# Editing a minibinder against a Streptomyces alpha-L-rhamnosidase C-terminal domain-containing protein

Target sequence: MHRTVAGLAAAGPGWRRLRIAPVPGGDLTWAKAAHETPYGRAEAGWRIEGGTLVVEALIPPNTRAEVQLPDGSDPLEIGSGRHTFRCPYTAPAWPPTAIRHP

Starting binder: SNYRIYLNQRGKEYNIVFSEDEMERVERYARKLRRFLKRQGYEDVAESLALIIAIALAAGADDSTVVAKLKAQGVPITEKELAEALQ

Predicted complex (target, then binder):
Amino acid sequence: MHRTVAGLAAAGPGWRRLRIAPVPGGDLTWAKAAHETPYGRAEAGWRIEGGTLVVEALIPPNTRAEVQLPDGSDPLEIGSGRHTFRCPYTAPAWPPTAIRHP
Amino acid sequence: SNYRIYLNQRGKEYNIVFSEDEMERVERYARKLRRFLKRQGYEDVAESLALIIAIALAAGADDSTVVAKLKAQGVPITEKELAEALQ
Repeated sequence: MHRTVAGLAAAGPGWRRLRIAPVPGGDLTWAKAAHETPYGRAEAGWRIEGGTLVVEALIPPNTRAEVQLPDGSDPLEIGSGRHTFRCPYTAPAWPPTAIRHP
Repeated sequence: SNYRIYLNQRGKEYNIVFSEDEMERVERYARKLRRFLKRQGYEDVAESLALIIAIALAAGADDSTVVAKLKAQGVPITEKELAEALQ
């Protein structure tokens, strides 16, 4: 399964099905990705607005996408077109606090 | 076909185009780095940090630059450890 920082990936052969699974963090404030699929242009992006993650997606005609938001909710299935999702977002501690074993 | 990735990291914007082969390399690096970072105790940031490092390496960043940035972010790994993680 392909993953990008914007979360855009194929979820089946030929991009007939897509996955939108944003991975916010790592001192990024927003990210977007686009890919020309056999069914047309697919896009995914996210941005942080205060304590809210805003996710936007463009799903090509005749395709479906599974959306996995980083809030632990169950995946959603969506059809073609433009979609917007919002969820609460808490950034991980930065810089990271784990102490590496020598 | 190509992938276009736009991102903003601490006020710097990047516009990166990857071929399908380059994106497959990003995914392969990210998977290996995620496992390594989790094993090193960075589980809460492993997913996002692995993707950022993988994108940087696939876009041509050298290992020394990546290691220096990780050290500045509190993740002090060596170039040898990075190279081994990516094997």

All structures and binding outcomes here are predictions from modelled interfaces, and none is measured.

## Round 1: E47→L

Q: Is the E47→L variant predicted to bind worse than the starting design?

A: Yes, worse. E47, in the binder's second helix, forms a salt bridge with target R3 and rests against target V23. Leucine cannot keep that charge pair, but the variant has no reliable modelled pose, so the cause stays uncertain. The start remains the running best.

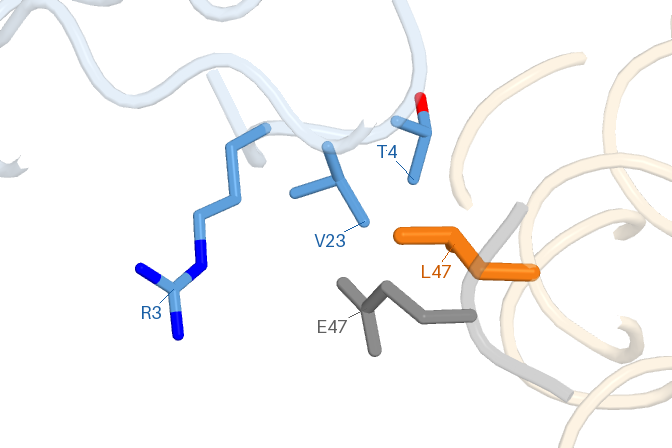
E47→L near target R3, T4 and V23, with the old side chain gray, the new one orange and target residues blue. Only one of the repeated predictions is pictured each time, with dashes for its possible hydrogen bonds; a bond that most other predictions lack is treated as absent in the text.

## Round 2: L7→F + E13→N + E27→Y + Q40→A

Q: Do these four edits improve or worsen predicted binding?

A: They worsen it and are dropped. On the binder's strands, F7 keeps leucine's contacts with target L28 and A31, while N13 nearly loses target W30. In the first helix, Y27 lies against target H2 and R3 but gives up a hydrogen bond to the R3 backbone, and A40 loses one to target R100. These losses may add up, though none is isolated.

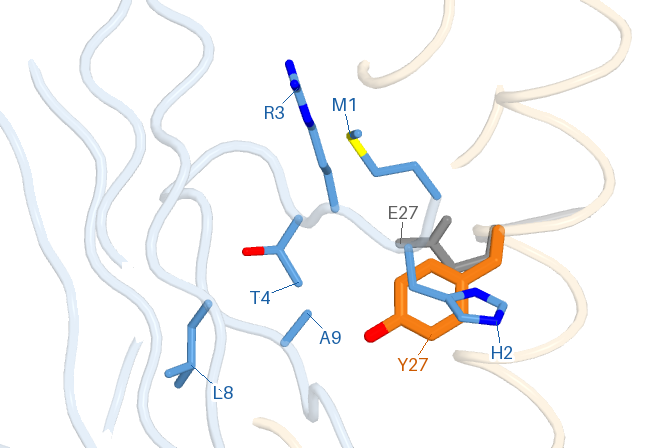
E27→Y near target M1, H2, R3 and T4.

## Round 3: V45→N

Q: With V45→N, is the binder expected to become less sticky toward the target?

A: No, stickier. Valine, in the second helix, simply rests on target P92 and P96. Asparagine keeps both, reaches target W94 and hydrogen-bonds to the backbones of target G26 and A93. Its small amide probably suits this site by bridging two target loops. Other contacts shift, with binder Q9 trading its bond to target D27 for one to the G26 backbone. N45 joins the running best.

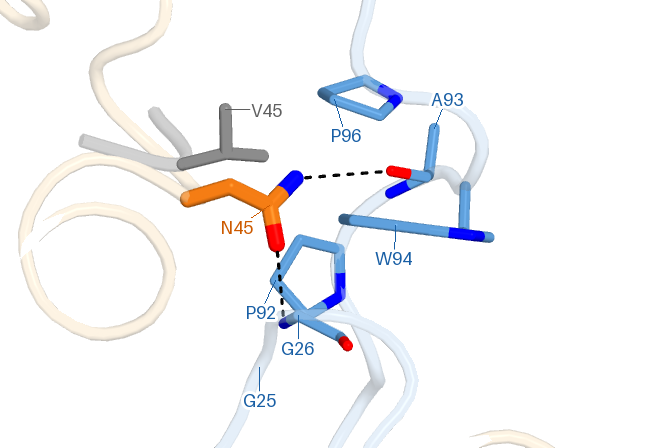
V45→N among target G26, P92, A93, W94 and P96.

## Round 4: E43→K + N45→Y

Q: How does E43→K + N45→Y compare with the running best in predicted binding?

A: It probably underperforms by a wide margin, and is dropped. Binder loop position 43 makes no lasting target contact with either charge. Y45 keeps the packing, but bonds to the backbones of target P92 and A93 instead of G26 and A93. The ring may be too bulky here, although the charge reversal could also matter.

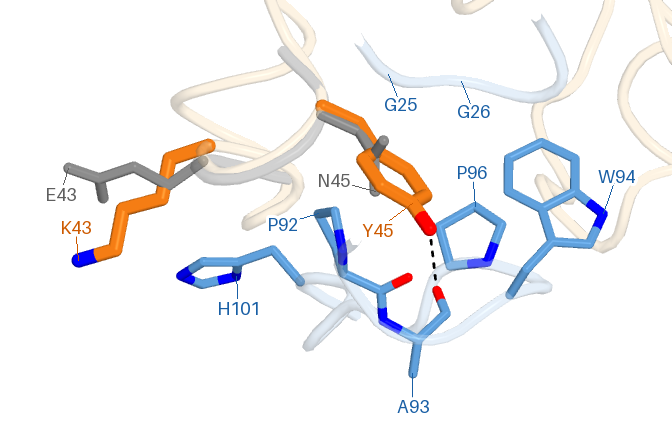
N45→Y and E43→K, with target G26, P92, A93, W94 and P96.

## Round 5: L7→F + Q40→S + S48→D + I52→V

Q: Is this variant predicted to bind worse than the running best?

A: Yes, far worse, and it is discarded. Beforehand, binder L7 touches target V5 and A31, Q40 grazes R100, S48 sits against G25, and I52 covers G26 and L28. No dependable pose emerges afterward. Pressing a charged aspartate against a glycine loop could be costly, but any of the four edits may contribute.

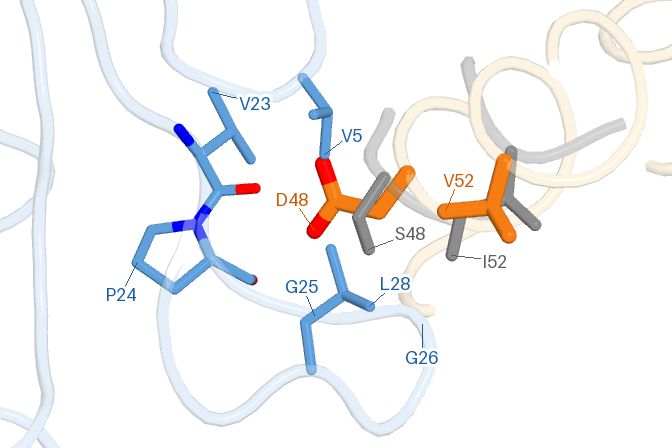
S48→D and I52→V near target G25, G26 and L28.

## Round 6: E24→K + E47→P

Q: Does E24→K + E47→P improve or worsen modelled binding?

A: It worsens it greatly, so neither edit is kept. K24, in the first helix, loses glutamate's contact with target H2. P47 gives up the salt bridge to target R3 and only brushes V23. Together the edits make the binder more positive near target H2 and R3, which may be unfavorable.

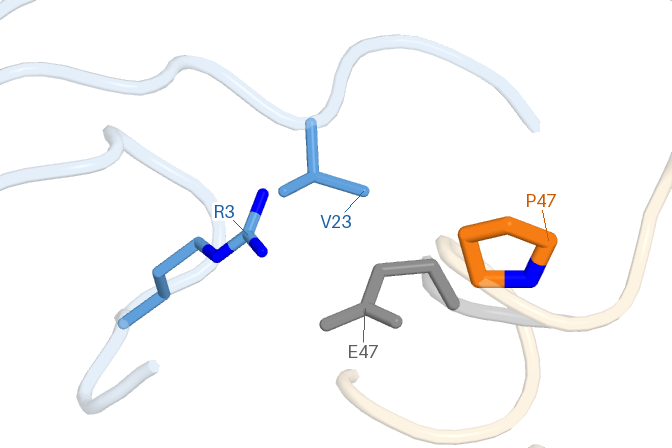
E47→P beside target R3 and V23.

## Round 7: P76→E

Q: With P76→E, does the binder become less sticky in the prediction?

A: Yes, less sticky, so proline stays. P76, in a binder loop, has no regular target contact, whereas E76 makes a backbone hydrogen bond to target R100. Other contacts come and go without clearly explaining the decline. Proline's rigidity may help shape this loop.

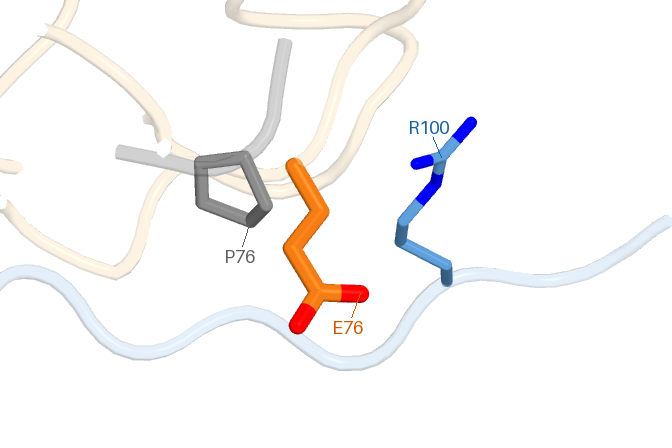
P76→E beside target R100.

## Round 8: R10→N + D44→M

Q: How is R10→N + D44→M expected to perform against the running best?

A: It probably falls far short, and is set aside. Both positions lie in binder loops: R10 holds target D27 through a salt bridge and a backbone hydrogen bond, and D44 touches target P92. The variant cannot be placed with confidence. Losing the charge pair is a plausible cause, though the edits are not separated.

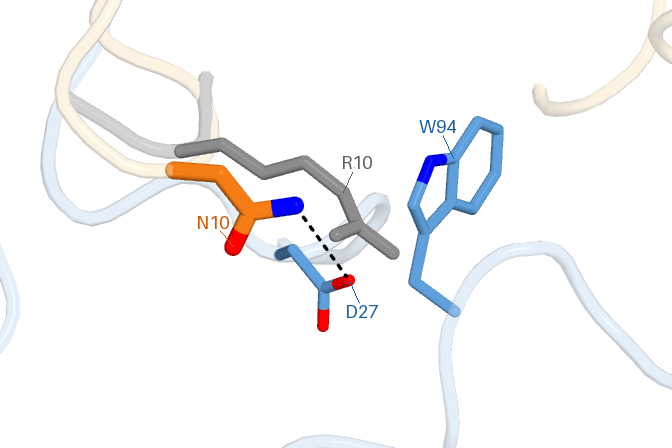
R10→N near target D27 and W94.

## Round 9: R4→F + Y6→V

Q: Is the R4→F + Y6→V variant predicted to bind worse than the running best?

A: No, they are comparable, and the running best stands. Both positions on the binder's first strand keep their backbone hydrogen bonds, to target A34 and K32 respectively. V6 still touches target W30, though no longer packing against K32. Strand pairing uses main-chain atoms, which probably explains the tolerance.

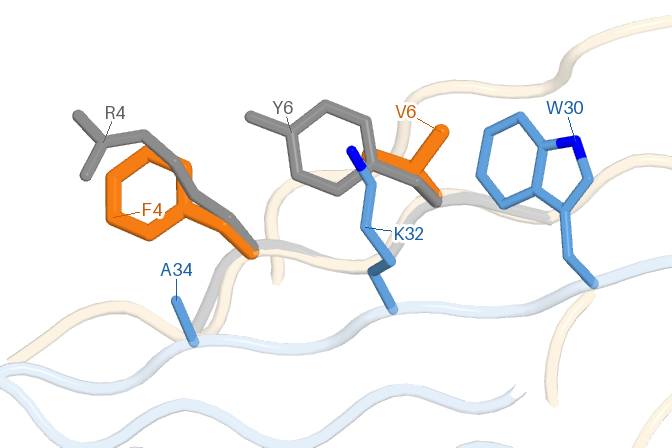
Y6→V and R4→F along target W30, K32 and A34.

## Round 10: L7→I

Q: Does L7→I improve or worsen predicted binding?

A: It worsens it, and leucine stays. Both side chains reach from the first strand to target V5 and A31, so the contacts offer no explanation. Isoleucine branches closer to the backbone and may fit this hydrophobic patch less comfortably.

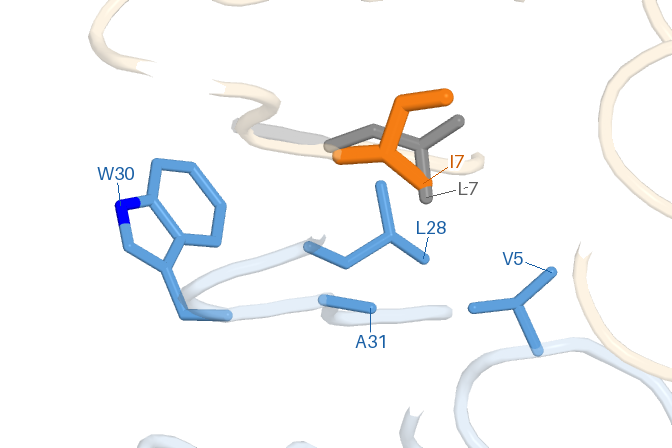
L7→I among target V5, L28, W30 and A31.

## Round 11: E47→P + S48→A

Q: With E47→P + S48→A, is the binder expected to become less sticky?

A: No, stickier, and both edits are carried forward. P47 again gives up the salt bridge to target R3, so that pair is dispensable here. A48 sits against target G25 as serine did, and binder Q40 regains its hydrogen bond to target R100. Alanine favors helices and has no hydroxyl to bury, which may help. Proline also appears in round 6, so its outcome seems to depend on the accompanying edit.

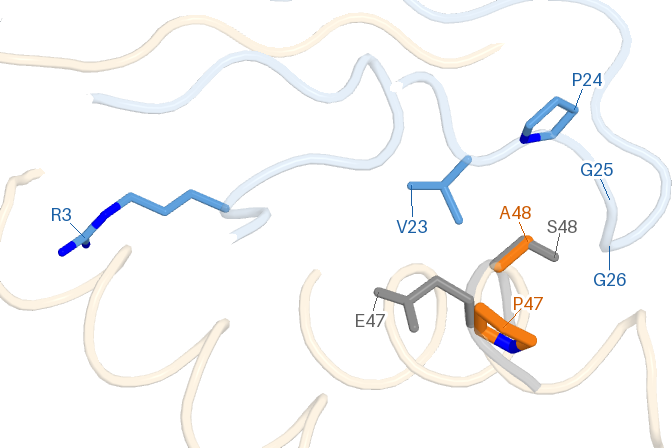
S48→A and E47→P near target R3, V23, G25 and G26.

## Round 12: L7→M + E27→D + L51→S + I52→M

Q: How does this set compare with the running best in modelled binding?

A: It probably outperforms it, and all four edits are adopted. Binder E27 hardly reaches the target's first residues, but the shorter D27 touches target M1 and forms a salt bridge with R3. In the second helix, S51 meets target T4 where leucine met V5 and V23, and M52 keeps G26 and L28. On the strand, M7 adds target L28 to V5, while binder Y3 gains contacts with target L8 and A33. A smaller residue at 51 and flexible methionines may let the surfaces settle together, but the credit is shared.

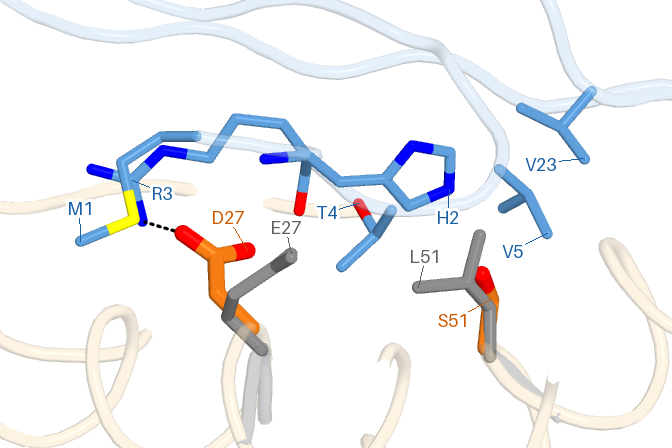
E27→D and L51→S near target M1, R3, T4, V5 and V23.

## Round 13: M23→K + D27→K + S51→E + M52→I

Q: Is this variant predicted to bind worse than the running best?

A: Yes, much worse, and it is dropped. In the first helix, K23 loses methionine's hold on target R3, K27 trades its salt bridge for contact with target H2, and E20 also loses its bridge to R3. Binder E51 gains a bond to the target V5 backbone, while I52 keeps L28 but loses G26. Two new lysines near the target's arginine probably repel it, though the other edits may contribute.

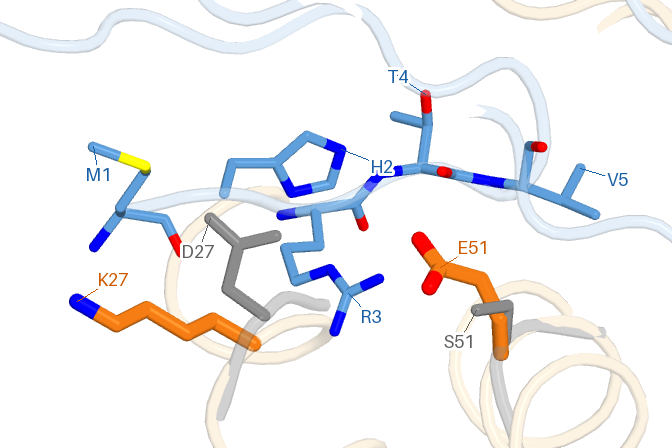
S51→E and D27→K near target M1, H2, R3, T4 and V5.

## Round 14: I5→L + N8→L + E13→L + Q40→M

Q: Do these edits improve or worsen predicted binding?

A: They worsen it sharply and are discarded. On the binder's strands, L5 loses target T4, and L13 still touches target W30. L8 keeps the backbone pairing with target T29 and W30, but lacks asparagine's additional hydrogen bonds to T29. Binder M40 loses the bond to target R100. Replacing polar partners with hydrocarbon-rich side chains may be the shared cost.

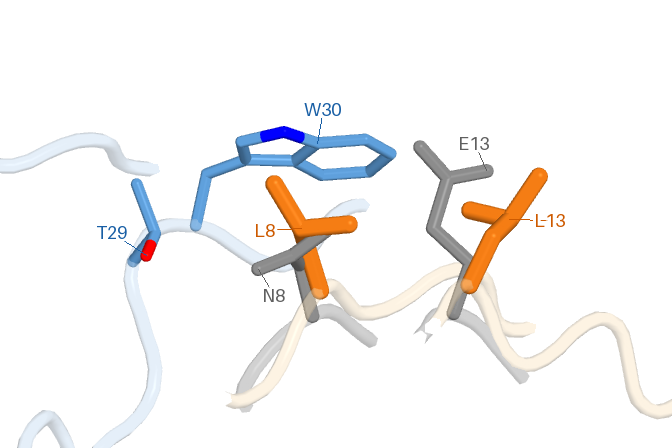
N8→L and E13→L beside target T29 and W30.

## Round 15: Q40→V + S51→L

Q: With Q40→V + S51→L, does the modelled binder become less sticky?

A: Yes, far less, so neither edit is kept. Binder Q40 bonds to target R100 and S51 touches target T4, but the variant has no trustworthy pose. Valine cannot make that side-chain bond. Leucine, although present at 51 in earlier running bests, may crowd the rearranged interface.

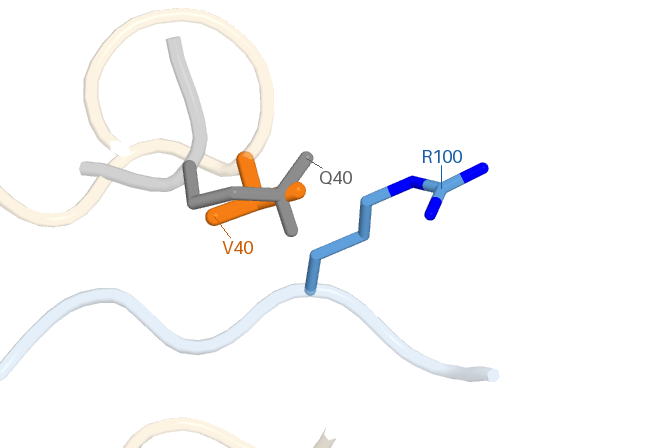
Q40→V beside target R100.

## Round 16: R4→I + D27→E

Q: How is R4→I + D27→E expected to perform against the running best?

A: It probably underperforms badly, and is dropped. Binder I4 keeps the backbone pairing with target A34. Binder E27 still touches target M1 but loses the salt bridge to R3, and Y3 loses target L8 and A33. Since position 4 accepts phenylalanine in round 9, suspicion leans toward the longer acid, without proof.

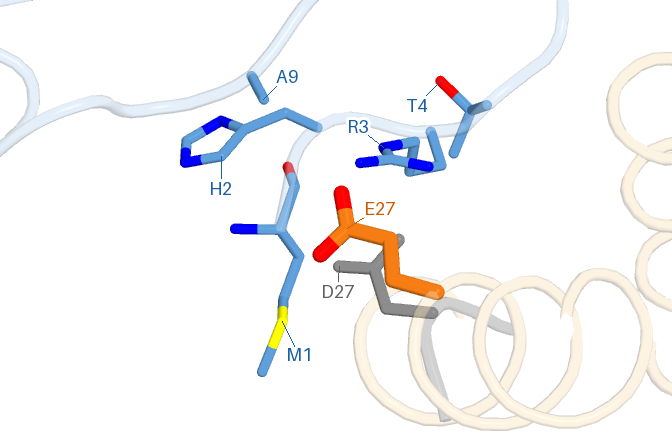
D27→E near target M1, H2, R3 and T4.

## Round 17: N8→L + I55→N

Q: Is the N8→L + I55→N variant predicted to bind worse than the running best?

A: Yes, far worse, and it is not kept. Binder N8 bonds to target T29, and I55, in the second helix, rests on target T4. No convincing pose remains. Both variants containing L8 fare badly, suggesting that the amide matters, but making position 55 polar could hurt too.

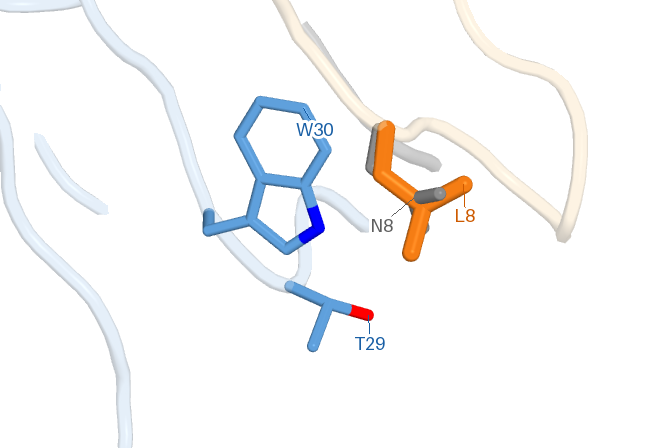
N8→L beside target T29 and W30.

## The final design

The overall best comes from round 12 and carries L7→M + E27→D + V45→N + E47→P + S48→A + L51→S + I52→M. It is predicted to bind far better than the start, with a confidently modelled interface.

Final binder: SNYRIYMNQRGKEYNIVFSEDEMERVDRYARKLRRFLKRQGYEDNAPALASMIAIALAAGADDSTVVAKLKAQGVPITEKELAEALQ

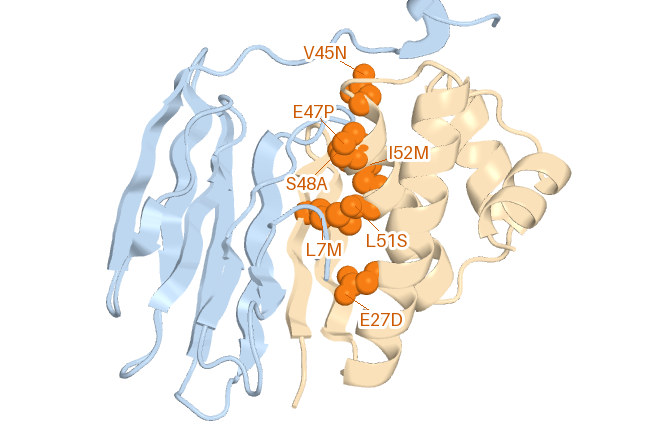
The final complex, with the target pale blue, the binder pale orange and side chains that differ from the start as orange spheres.

## What this target wants

The predictions favor a binder strand paired with the target's T29 to A34 stretch. Binder positions 4 and 6 tolerate some side-chain change, while Y3 supplies aromatic packing, position 7 suits leucine or methionine, and N8 offers an amide to target T29.

They also favor complementary charges: binder R10 opposite target D27, and binder E20 and D27 around target R3. The clearest single gain is the small amide of N45, between target G26 and A93. The best design pairs small residues at 48 and 51 with hydrophobic M52 and I55, and keeps Q40 facing target R100.

The predictions disfavor L47, I7 and E76, each tested alone. Evidence from combined edits is less certain, but argues against lysines near the target's first residues, a bulky ring at 45, acids at 48 or 51, lengthening binder D27, and removing the polar groups of N8, R10 or Q40.